# Fitting a nanobody to a polyketide cyclase

How do you cover a surface where oily side chains sit next to charged ones? This site on a polyketide cyclase from Actinomycetota combines nonpolar patches on helices and strands with loops rich in acidic residues. Burying the nonpolar parts is generally favorable, but stripping water from a charge costs energy, and a binder has to manage both at once.

Our binder is a nanobody of 115 residues, with three binding loops (CDR1, CDR2 and CDR3) on a supporting framework. Every structure and every change in binding described here is computed rather than measured.

Target sequence: MAHVREPTTSETQTISVSIEREPAEVYRYLIDPRHLPVWAAGLAQSVEQRDGQWVVDSGDGEWTVEFAPENSYGVADHVVTRPDGATQLNPMRVLPNGRGSEVTFTLFRAEIGDDAAAWASLQETIATDLRVLRDTLEGAG

Starting nanobody: QVQLQESGGGLVQAGGSLRLSCAASGSTSGAIAMTWYRQAPGKQREWVATMLNNGDTEYASSVEGRFTLSRDNAKNTVYLQMNSLKPEDTAVYYCNLIKTLGPYWGQGTQVTVSS

Backbone model:
């Protein structure tokens, strides 16, 4: 007998970029919060370390960012905490791809709901951030 | 931190018009979209209209042609002009600011359209 459950999962999208740099180099760059204003400008316009915590200024308050502990798996997950105490996990990973790297970012549709345009715009914003990360690391400029 | 304040709701006869405002206090830097949702009694919250950061707009089919978004960047305010209102437009209207760091919600404003 089947029982009916309301789903608790939401749509996700994993966005990726290939970067022609070794994974160790990409990982080291990515987990350093001081680089956030370079590639993730929507998250951080400036960043500083205060009392052992990384504090970002996104223009509407001071938020904290905490990366997963340094690891050999390329896990660059980070949690951002807003001034109101709300948190957001940004799951990221650096993987080998040939002699280079593949960087992933997973989005969860969750609170966006039926707003397809906002969902698409969020995906494009993250894709743009990843392209900036690639261009920065590859020195394209 | 960003806070959103809706205003402009009220009671109006069918065929009438209202303009809702959603004013943001604080910076909207990094905004992806400002979105209106509505919820009628006994119904699920429903998407109404979205203004993307680049100024593009999208509307639910139930309101397209009747509702129009605009914004005043100097006031950090998005407007929803609601024309040709119908009783089925009766709902609490919520604005929502979507940023990469999750959304901010307003408290809502009641719109009641009498037949």
């Amino acid at each position: 007998m089947a029982h009916v459950r309301e789903p608790t999962t939401s749509e996700t999208q994993t966005i990726s970029v290939s970067i022609e740099r070794e994974p160790a180099e990409v990982y080291r760059y990515l987990i350093d919060p001081r680089h956030l204003p370079v590639w993730a400008a929507g998250l951080a316009q400036s960043v500083e370390q205060r009392d052992g915590q990384w504090v970002v200024d996104s223009g509407d308050g001071e938020w904290t960012v905490e990366f997963a502990p340094e690891n050999s798996y390329g896990v660059a997950d980070h949690v951002v905490t807003r001034p109101d105490g709300a948190t957001q996990l940004n799951p990221m990973r650096v993987l080998p791809n040939g002699r280079g790297s593949e960087v992933t970012f997973t989005l969860f549709r969750a609170e966006i709901g039926d707003d397809a345009a906002a969902w698409a715009s969020l995906q494009e914003t993250i894709a743009t951030d990843l392209r900036v990360l690639r261009d920065t690391l590859e020195g394209a400029g | 931190q960003v806070q959103l304040q809706e205003s402009g709701g009220g009671l109006v006869q069918a065929g009438g018009s209202l303009r809702l405002s959603c004013a943001a206090s604080g910076s909207t830097s990094g905004a992806i979209a400002m979105t209106w949702y509505r919820q009628a009694p006994g119904k699920q919250r429903e998407w109404v209209a979205t203004m993307l950061n680049n100024g593009d707009t999208e509307y639910a089919s139930s309101v397209e042609g009747r509702f129009t978004l605009s914004r005043d960047n100097a006031k950090n305010t998005v407007y929803l002009q609601m024309n040709s209102l119908k009783p089925e437009d009766t709902a609490v209207y919520y604005c929502n600011l979507i940023k990469t760091l999750g959304p901010y919600w307003g408290q809502g404003t009641q719109v009641t359209v009498s037949s």

Residues are numbered sequentially along each chain, not by an antibody convention. Each step mutates the best design so far and is compared with it.

Step 1. With Thr35→Leu in CDR1, the nanobody is predicted to bind far more weakly. The original threonine makes a hydrogen bond to Asp115 in a target loop, while the mutant cannot be placed reliably on the target. Leucine is larger and has no hydroxyl, so it probably crowds the carboxylate while depriving it of a partner. Thr35 stays.

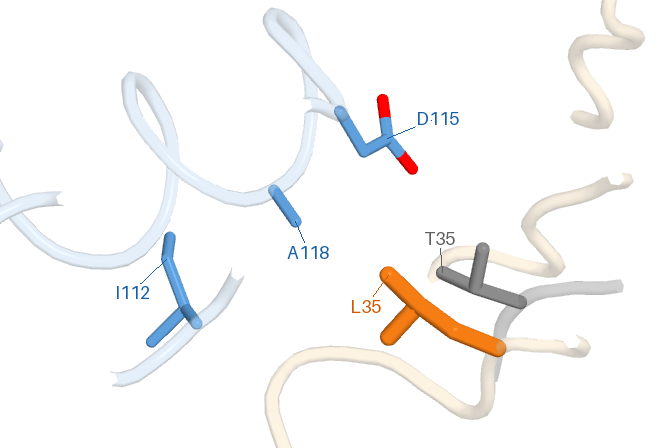
Thr35→Leu beside target Ile112, Asp115 and Ala118, with the old side chain gray, the new one orange and target residues blue. Here and below, any dashes link polar atoms that lie close in one sampled model; the text counts only contacts that most of the models share.

Step 2. Leu52→Met in CDR2 gives a much poorer predicted binder. Leucine rests against Ala117 on a target helix, and with methionine the model finds no dependable arrangement of the complex. Both residues are nonpolar, which suggests that leucine's branched shape suits this spot better than a long, flexible chain. The mutation is dropped.

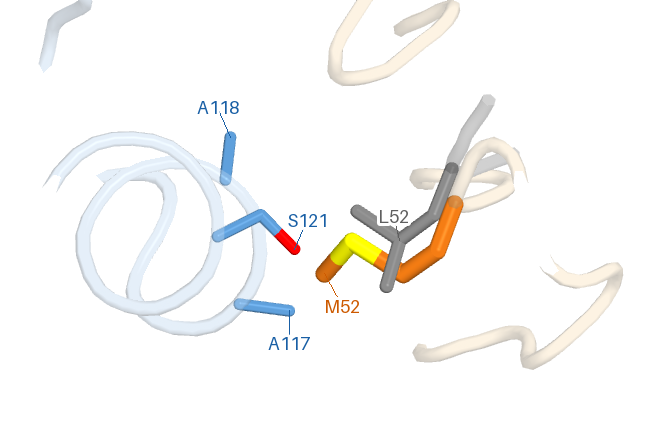
Leu52→Met near target Ala117, Ala118 and Ser121.

Step 3. Thr35→Asp in CDR1 is predicted to bind much more weakly. The mutant's position on the target is uncertain, but the chemistry offers a likely reason: a hydroxyl that bonded to target Asp115 has become a negative charge that would repel it. The starting design remains the best design so far.

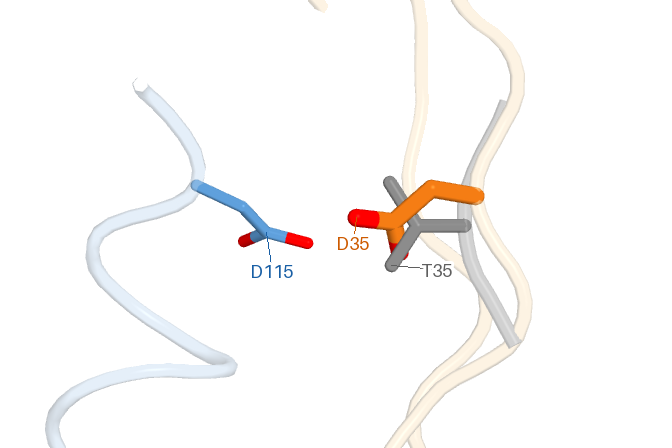
Thr35→Asp next to target Asp115.

Step 4. In CDR3, Gly102→Ser makes a far poorer predicted binder. The glycine backbone hydrogen-bonds to Gln88 on a target strand, whereas the serine variant has no well-defined binding mode. Serine carries the same backbone groups, so the trouble may be a lack of room, or a loop conformation that only glycine adopts easily. Gly102 is kept.

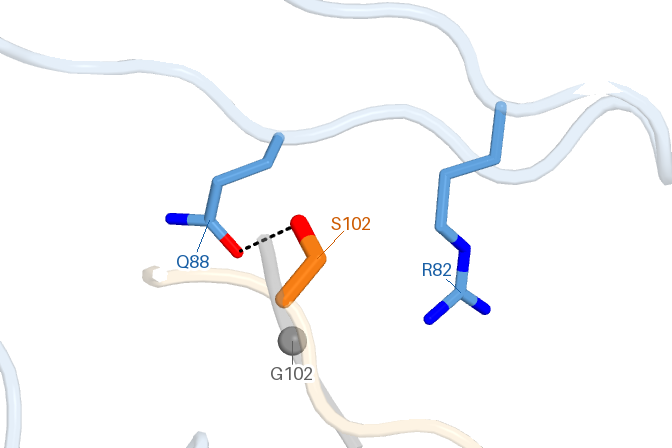
Gly102→Ser with target Arg82 and Gln88.

Step 5. With Leu101→Ile in CDR3, the design is predicted to bind more tightly. Like leucine, isoleucine sits against the target's nonpolar Leu43, Trp63 and Val80. It gives up a backbone hydrogen bond to target Arg82 but leans on that residue and on Gln88, and binder Tyr104 gains a hydrogen bond to target Asp60. Branching closer to the backbone may help seat the loop. Ile101 is carried forward.

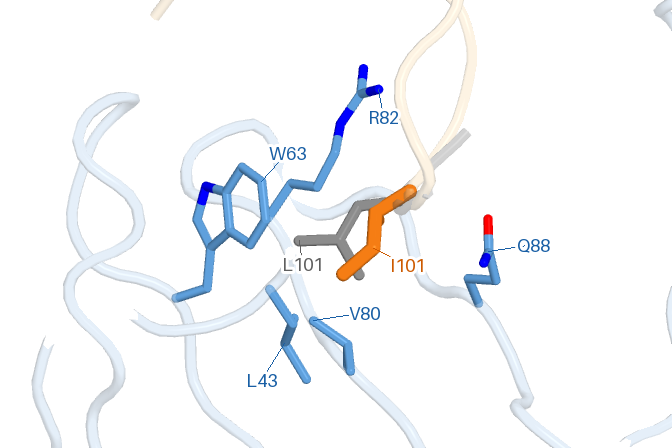
Leu101→Ile among target Leu43, Trp63, Val80, Arg82 and Gln88.

Step 6. Pro103→Val, also in CDR3, yields a better predicted binder. Valine keeps proline's contact with target Glu111 and recovers a backbone hydrogen bond to Arg82 that this position had at the start. Binder Thr100 now reaches target Thr125, although Ile101 loses touch with target Val80, Arg82 and Gln88. Removing proline's ring frees the backbone, which plausibly lets the loop settle differently. Val103 joins the best design so far.

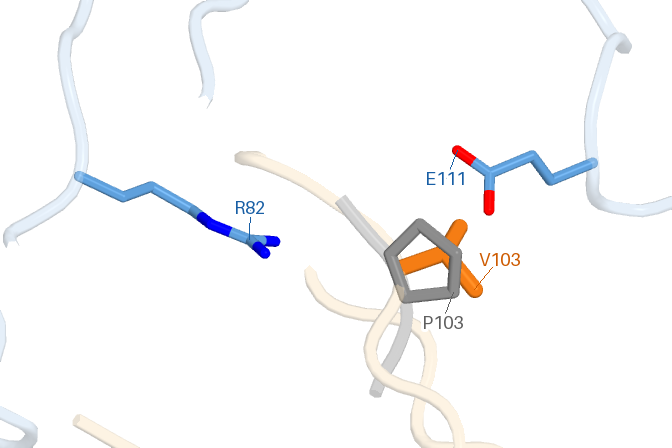
Pro103→Val beside target Arg82 and Glu111.

Step 7. Combining Thr50→Tyr in CDR2 with Ile98→Ala and Val103→Tyr in CDR3 produces a much poorer predicted binder. Beforehand, Thr50 hydrogen-bonds to target Asp115, Ile98 lies against target Ile112, and Val103 meets target Arg82 and Glu111. Afterward, no trustworthy complex emerges. The tyrosines may be too bulky and the alanine may leave a gap, but the blame cannot be divided among them. None is kept.

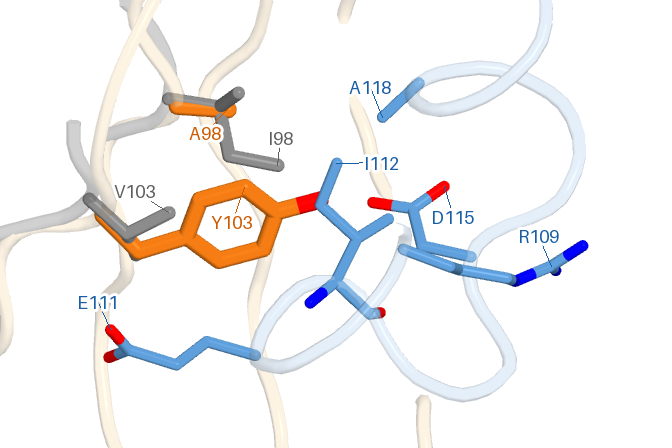
Val103→Tyr and Ile98→Ala laid onto the earlier design's pose, with target Arg109, Glu111, Ile112, Asp115 and Ala118.

Step 8. Ser29→Phe in CDR1 leaves predicted binding about the same. Serine's hydrogen bond to target Gln45 gives way to a ring that spreads over the target from Ala41 to Gln45 and reaches Ser58. Binder Thr100 also picks up target Gly42. The broader contact may simply offset the lost polar bond, a reminder that covering more surface does not guarantee a gain. The best design so far retains serine.

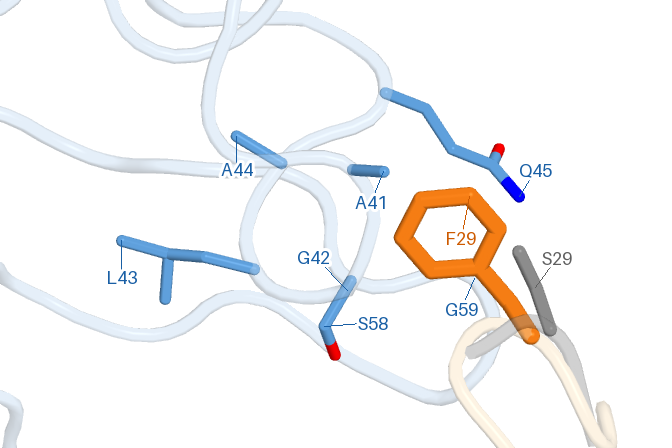
Ser29→Phe against target Ala41 through Gln45, Ser58 and Gly59.

Step 9. The CDR1 mutation Ala33→Leu is predicted to bind far more weakly. Alanine only grazes Ala118 on the target helix, and with leucine the model cannot settle on how the proteins meet. A light contact need not mean spare room, and the larger side chain probably runs into the helix. Ala33 stays.

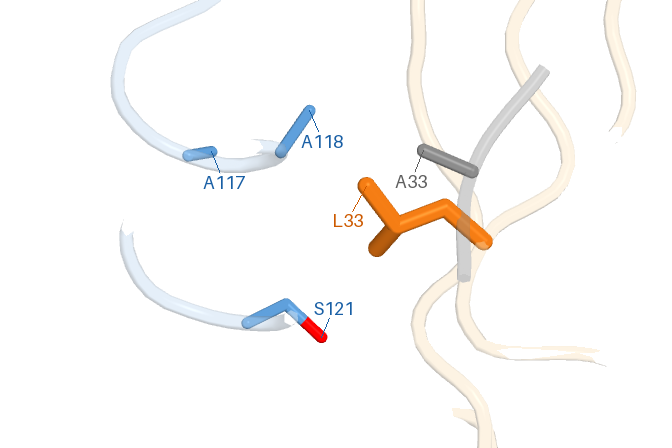
Ala33→Leu facing target Ala117, Ala118 and Ser121.

Step 10. At the end of CDR3, Tyr104→Trp makes neither a better nor a poorer predicted binder. Tryptophan preserves tyrosine's contacts with target Trp63 and Arg82 but loses the hydrogen bond to Asp60. Either that bond contributes little or the larger ring makes up for it. Tyrosine is retained.

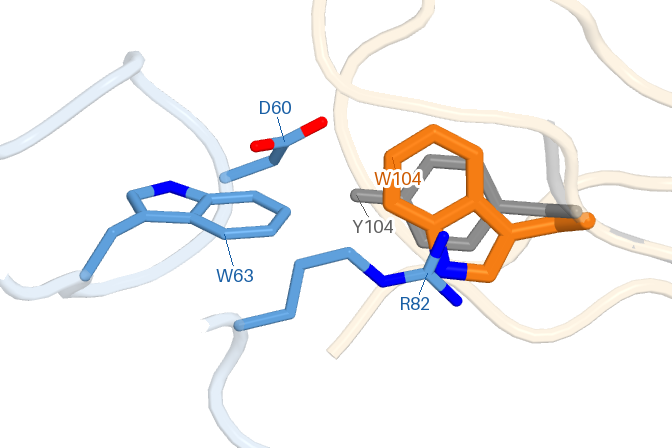
Tyr104→Trp with target Asp60, Trp63 and Arg82.

Step 11. A design carrying Ser29→Phe in CDR1, Glu58→Asp in CDR2 and Ile98→Val in CDR3 is predicted to bind more tightly. Phe29 again trades the hydrogen bond to target Gln45 for broad contact with Ala41 through Gln45 and Ser58. The binder's shorter Asp58 only brushes target Ala117, where glutamate rested, while Val98 maintains the contact with target Ile112. Binder Thr100 gains target Gly42, and Ile101 regains target Gln88. Phe29 alone made no clear difference, so one or both shortened side chains probably contribute, perhaps together with the ring. All three mutations are carried forward.

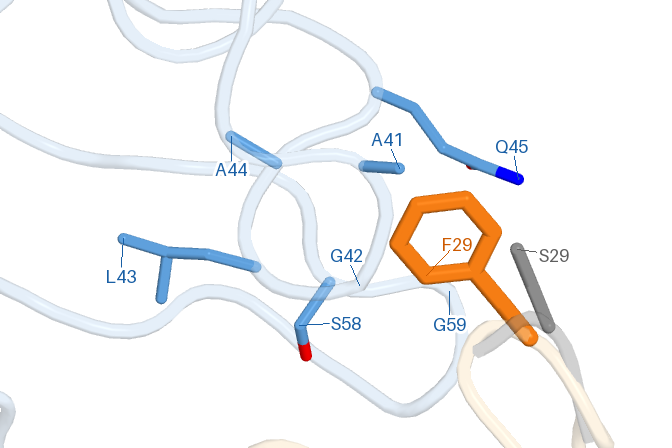
The Ser29→Phe part of this step, with target Ala41 through Gln45, Ser58 and Gly59.

Step 12. Leu52→Ser in CDR2 results in a far poorer predicted binder. Serine forms a hydrogen bond to target Ser121 in place of leucine's contact with Ala117, which binder Thr50 now touches. Farther away, binder Gln1 lets go of target Asp84, and binder Ser27 of target Asp60. The new bond apparently cannot replace a fitted nonpolar contact. Since methionine also fared badly, leucine's shape seems to matter, and it stays.

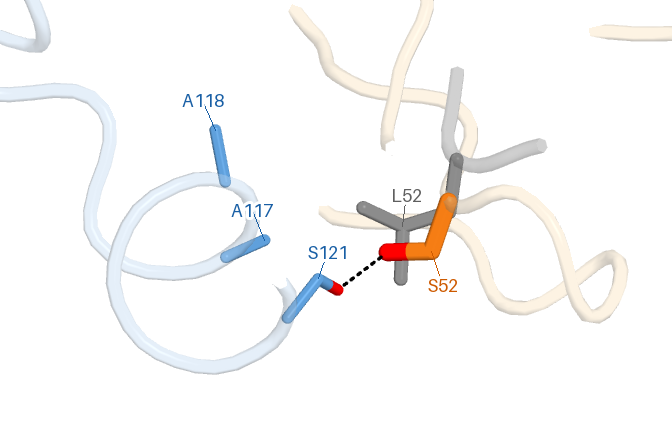
Leu52→Ser near target Ala117, Ala118 and Ser121.

Step 13. With Phe29→Leu in CDR1, the nanobody is predicted to bind much more weakly. The ring lay across target Ala41 through Gln45 and Ser58, while the leucine variant has no reliable placement. A flat ring may fit where a branched side chain does not. Serine was acceptable here earlier, however, so lost contact area alone does not explain the size of the drop. Phe29 is kept.

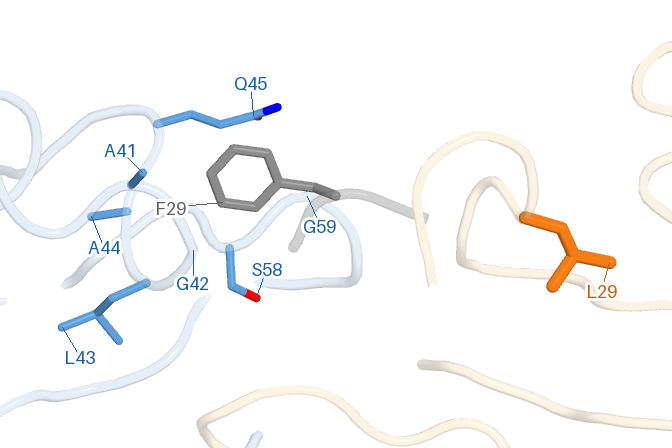
Phe29→Leu laid onto the earlier design's pose, with target Ala41 through Gln45, Ser58 and Gly59.

Step 14. Ile101→Leu, which restores the original CDR3 residue, gives a poorer predicted binder. Both side chains touch target Leu43 and Trp63, but leucine reaches Val80 where isoleucine reaches Gln88. The result agrees with step 5 in a changed background, strengthening the inference that the position of the branch matters here. Isoleucine remains.

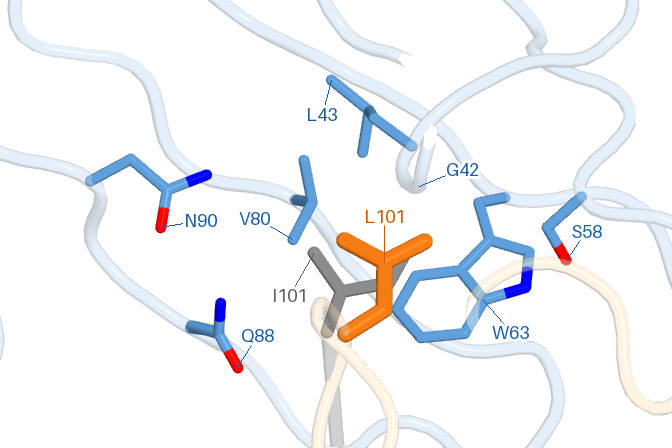
Ile101→Leu among target residues including Leu43, Trp63, Val80 and Gln88.

Step 15. Together, Ile32→Val and Ala33→Asn in CDR1 and Tyr104→Glu in CDR3 make a much poorer predicted binder. Ile32 had rested on target Ser121, Leu122 and Thr125, Ala33 on target Ala118, and Tyr104 on target Arg82. The mutant complex is too uncertain to read. Asparagine could crowd the helix, valine could fall short of it, and glutamate could be repelled by target Asp60, but this step isolates none of these effects. All three are discarded.

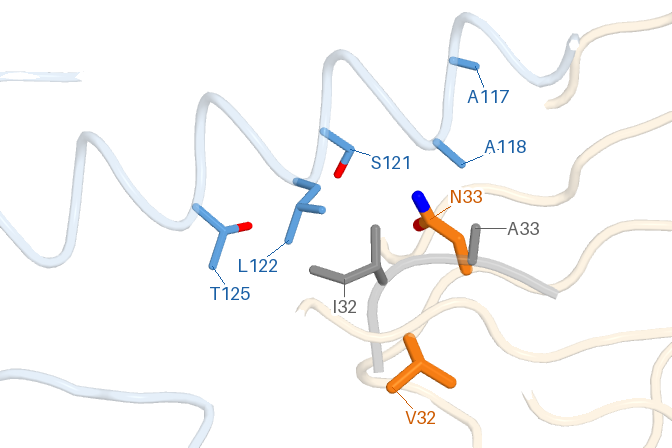
Ile32→Val and Ala33→Asn laid onto the earlier design's pose, with target Ala117, Ala118, Ser121, Leu122 and Thr125.

Step 16. The CDR3 variant Lys99→His is predicted to bind more weakly. Lysine formed a salt bridge with target Asp60 at the start, but by now it only skims Asp60 and Ser58. Histidine instead meets target Trp63, and binder Ile101 loses its contact with target Gln88. The ring may disturb the loop, or lysine's positive charge may help near an acidic surface even at a distance. Lys99 stays.

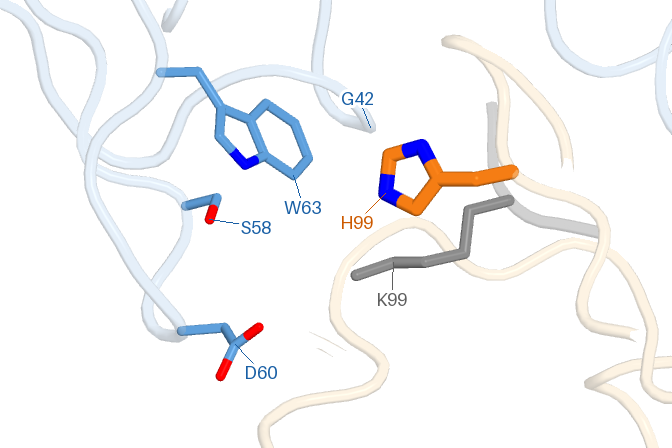
Lys99→His with target Gly42, Ser58, Asp60 and Trp63.

Step 17. After Tyr104→Lys in CDR3, predicted binding is essentially unchanged. Tyrosine lay against target Arg82, whereas lysine finds no lasting partner, and binder Gln1 loses its hydrogen bonds to target Asp60 and Asp84. The contacts do not explain why these losses cost so little, though the added positive charge might compensate. The mutation is not adopted.

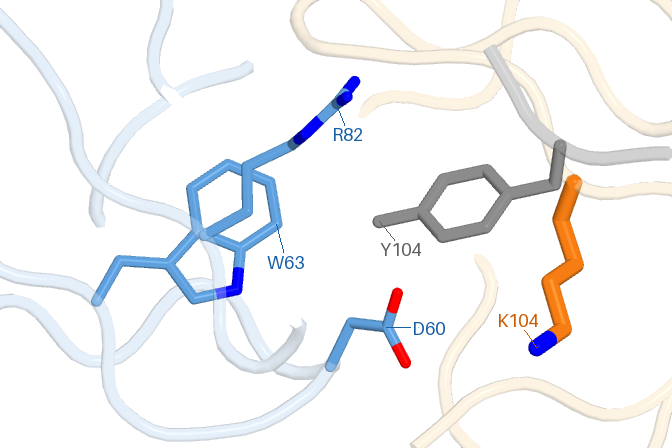
Tyr104→Lys with target Asp60, Trp63 and Arg82.

The best design overall is the one from step 11, which differs from the start by Ser29→Phe, Glu58→Asp, Ile98→Val, Leu101→Ile and Pro103→Val. It is predicted to bind far more tightly than the starting nanobody, and its interface is modelled with confidence.

Final nanobody: QVQLQESGGGLVQAGGSLRLSCAASGSTFGAIAMTWYRQAPGKQREWVATMLNNGDTDYASSVEGRFTLSRDNAKNTVYLQMNSLKPEDTAVYYCNLVKTIGVYWGQGTQVTVSS

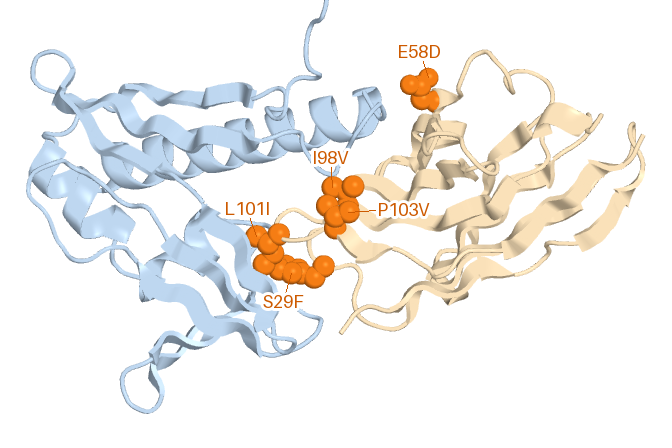
The whole final complex, with the target pale blue, the binder pale orange and the side chains that differ from the start as orange spheres.

What does this target want from a binder? In CDR3, the predictions favor isoleucine over leucine at 101, against target Leu43 and Trp63, and valine over proline at 103, beside target Glu111. They favor glycine over serine at 102, whose backbone joins that of Thr100 in bonding to target Gln88, and lysine over histidine at 99.

Around target Asp115, the predictions favor a small hydrogen-bond donor, Thr35, which shares that partner with binder Thr50. Along the target helix they favor a close nonpolar fit, with binder Leu52 on Ala117 and binder Ala33 on Ala118, while binder Ile32 extends the contact. Phenylalanine at binder position 29 covers target Ala41 through Gln45, although a gain appears only alongside Asp58 and Val98. Binder position 104 is more forgiving, accepting tryptophan or lysine with little predicted change.

The choices to avoid, according to these predictions, are a bulky nonpolar or acidic residue at binder position 35, added bulk at 33 or 102, methionine or serine at 52, and leucine at 29. Across this site, the modelled binding appears to depend more on the shape of each side chain than on how much of the target it touches.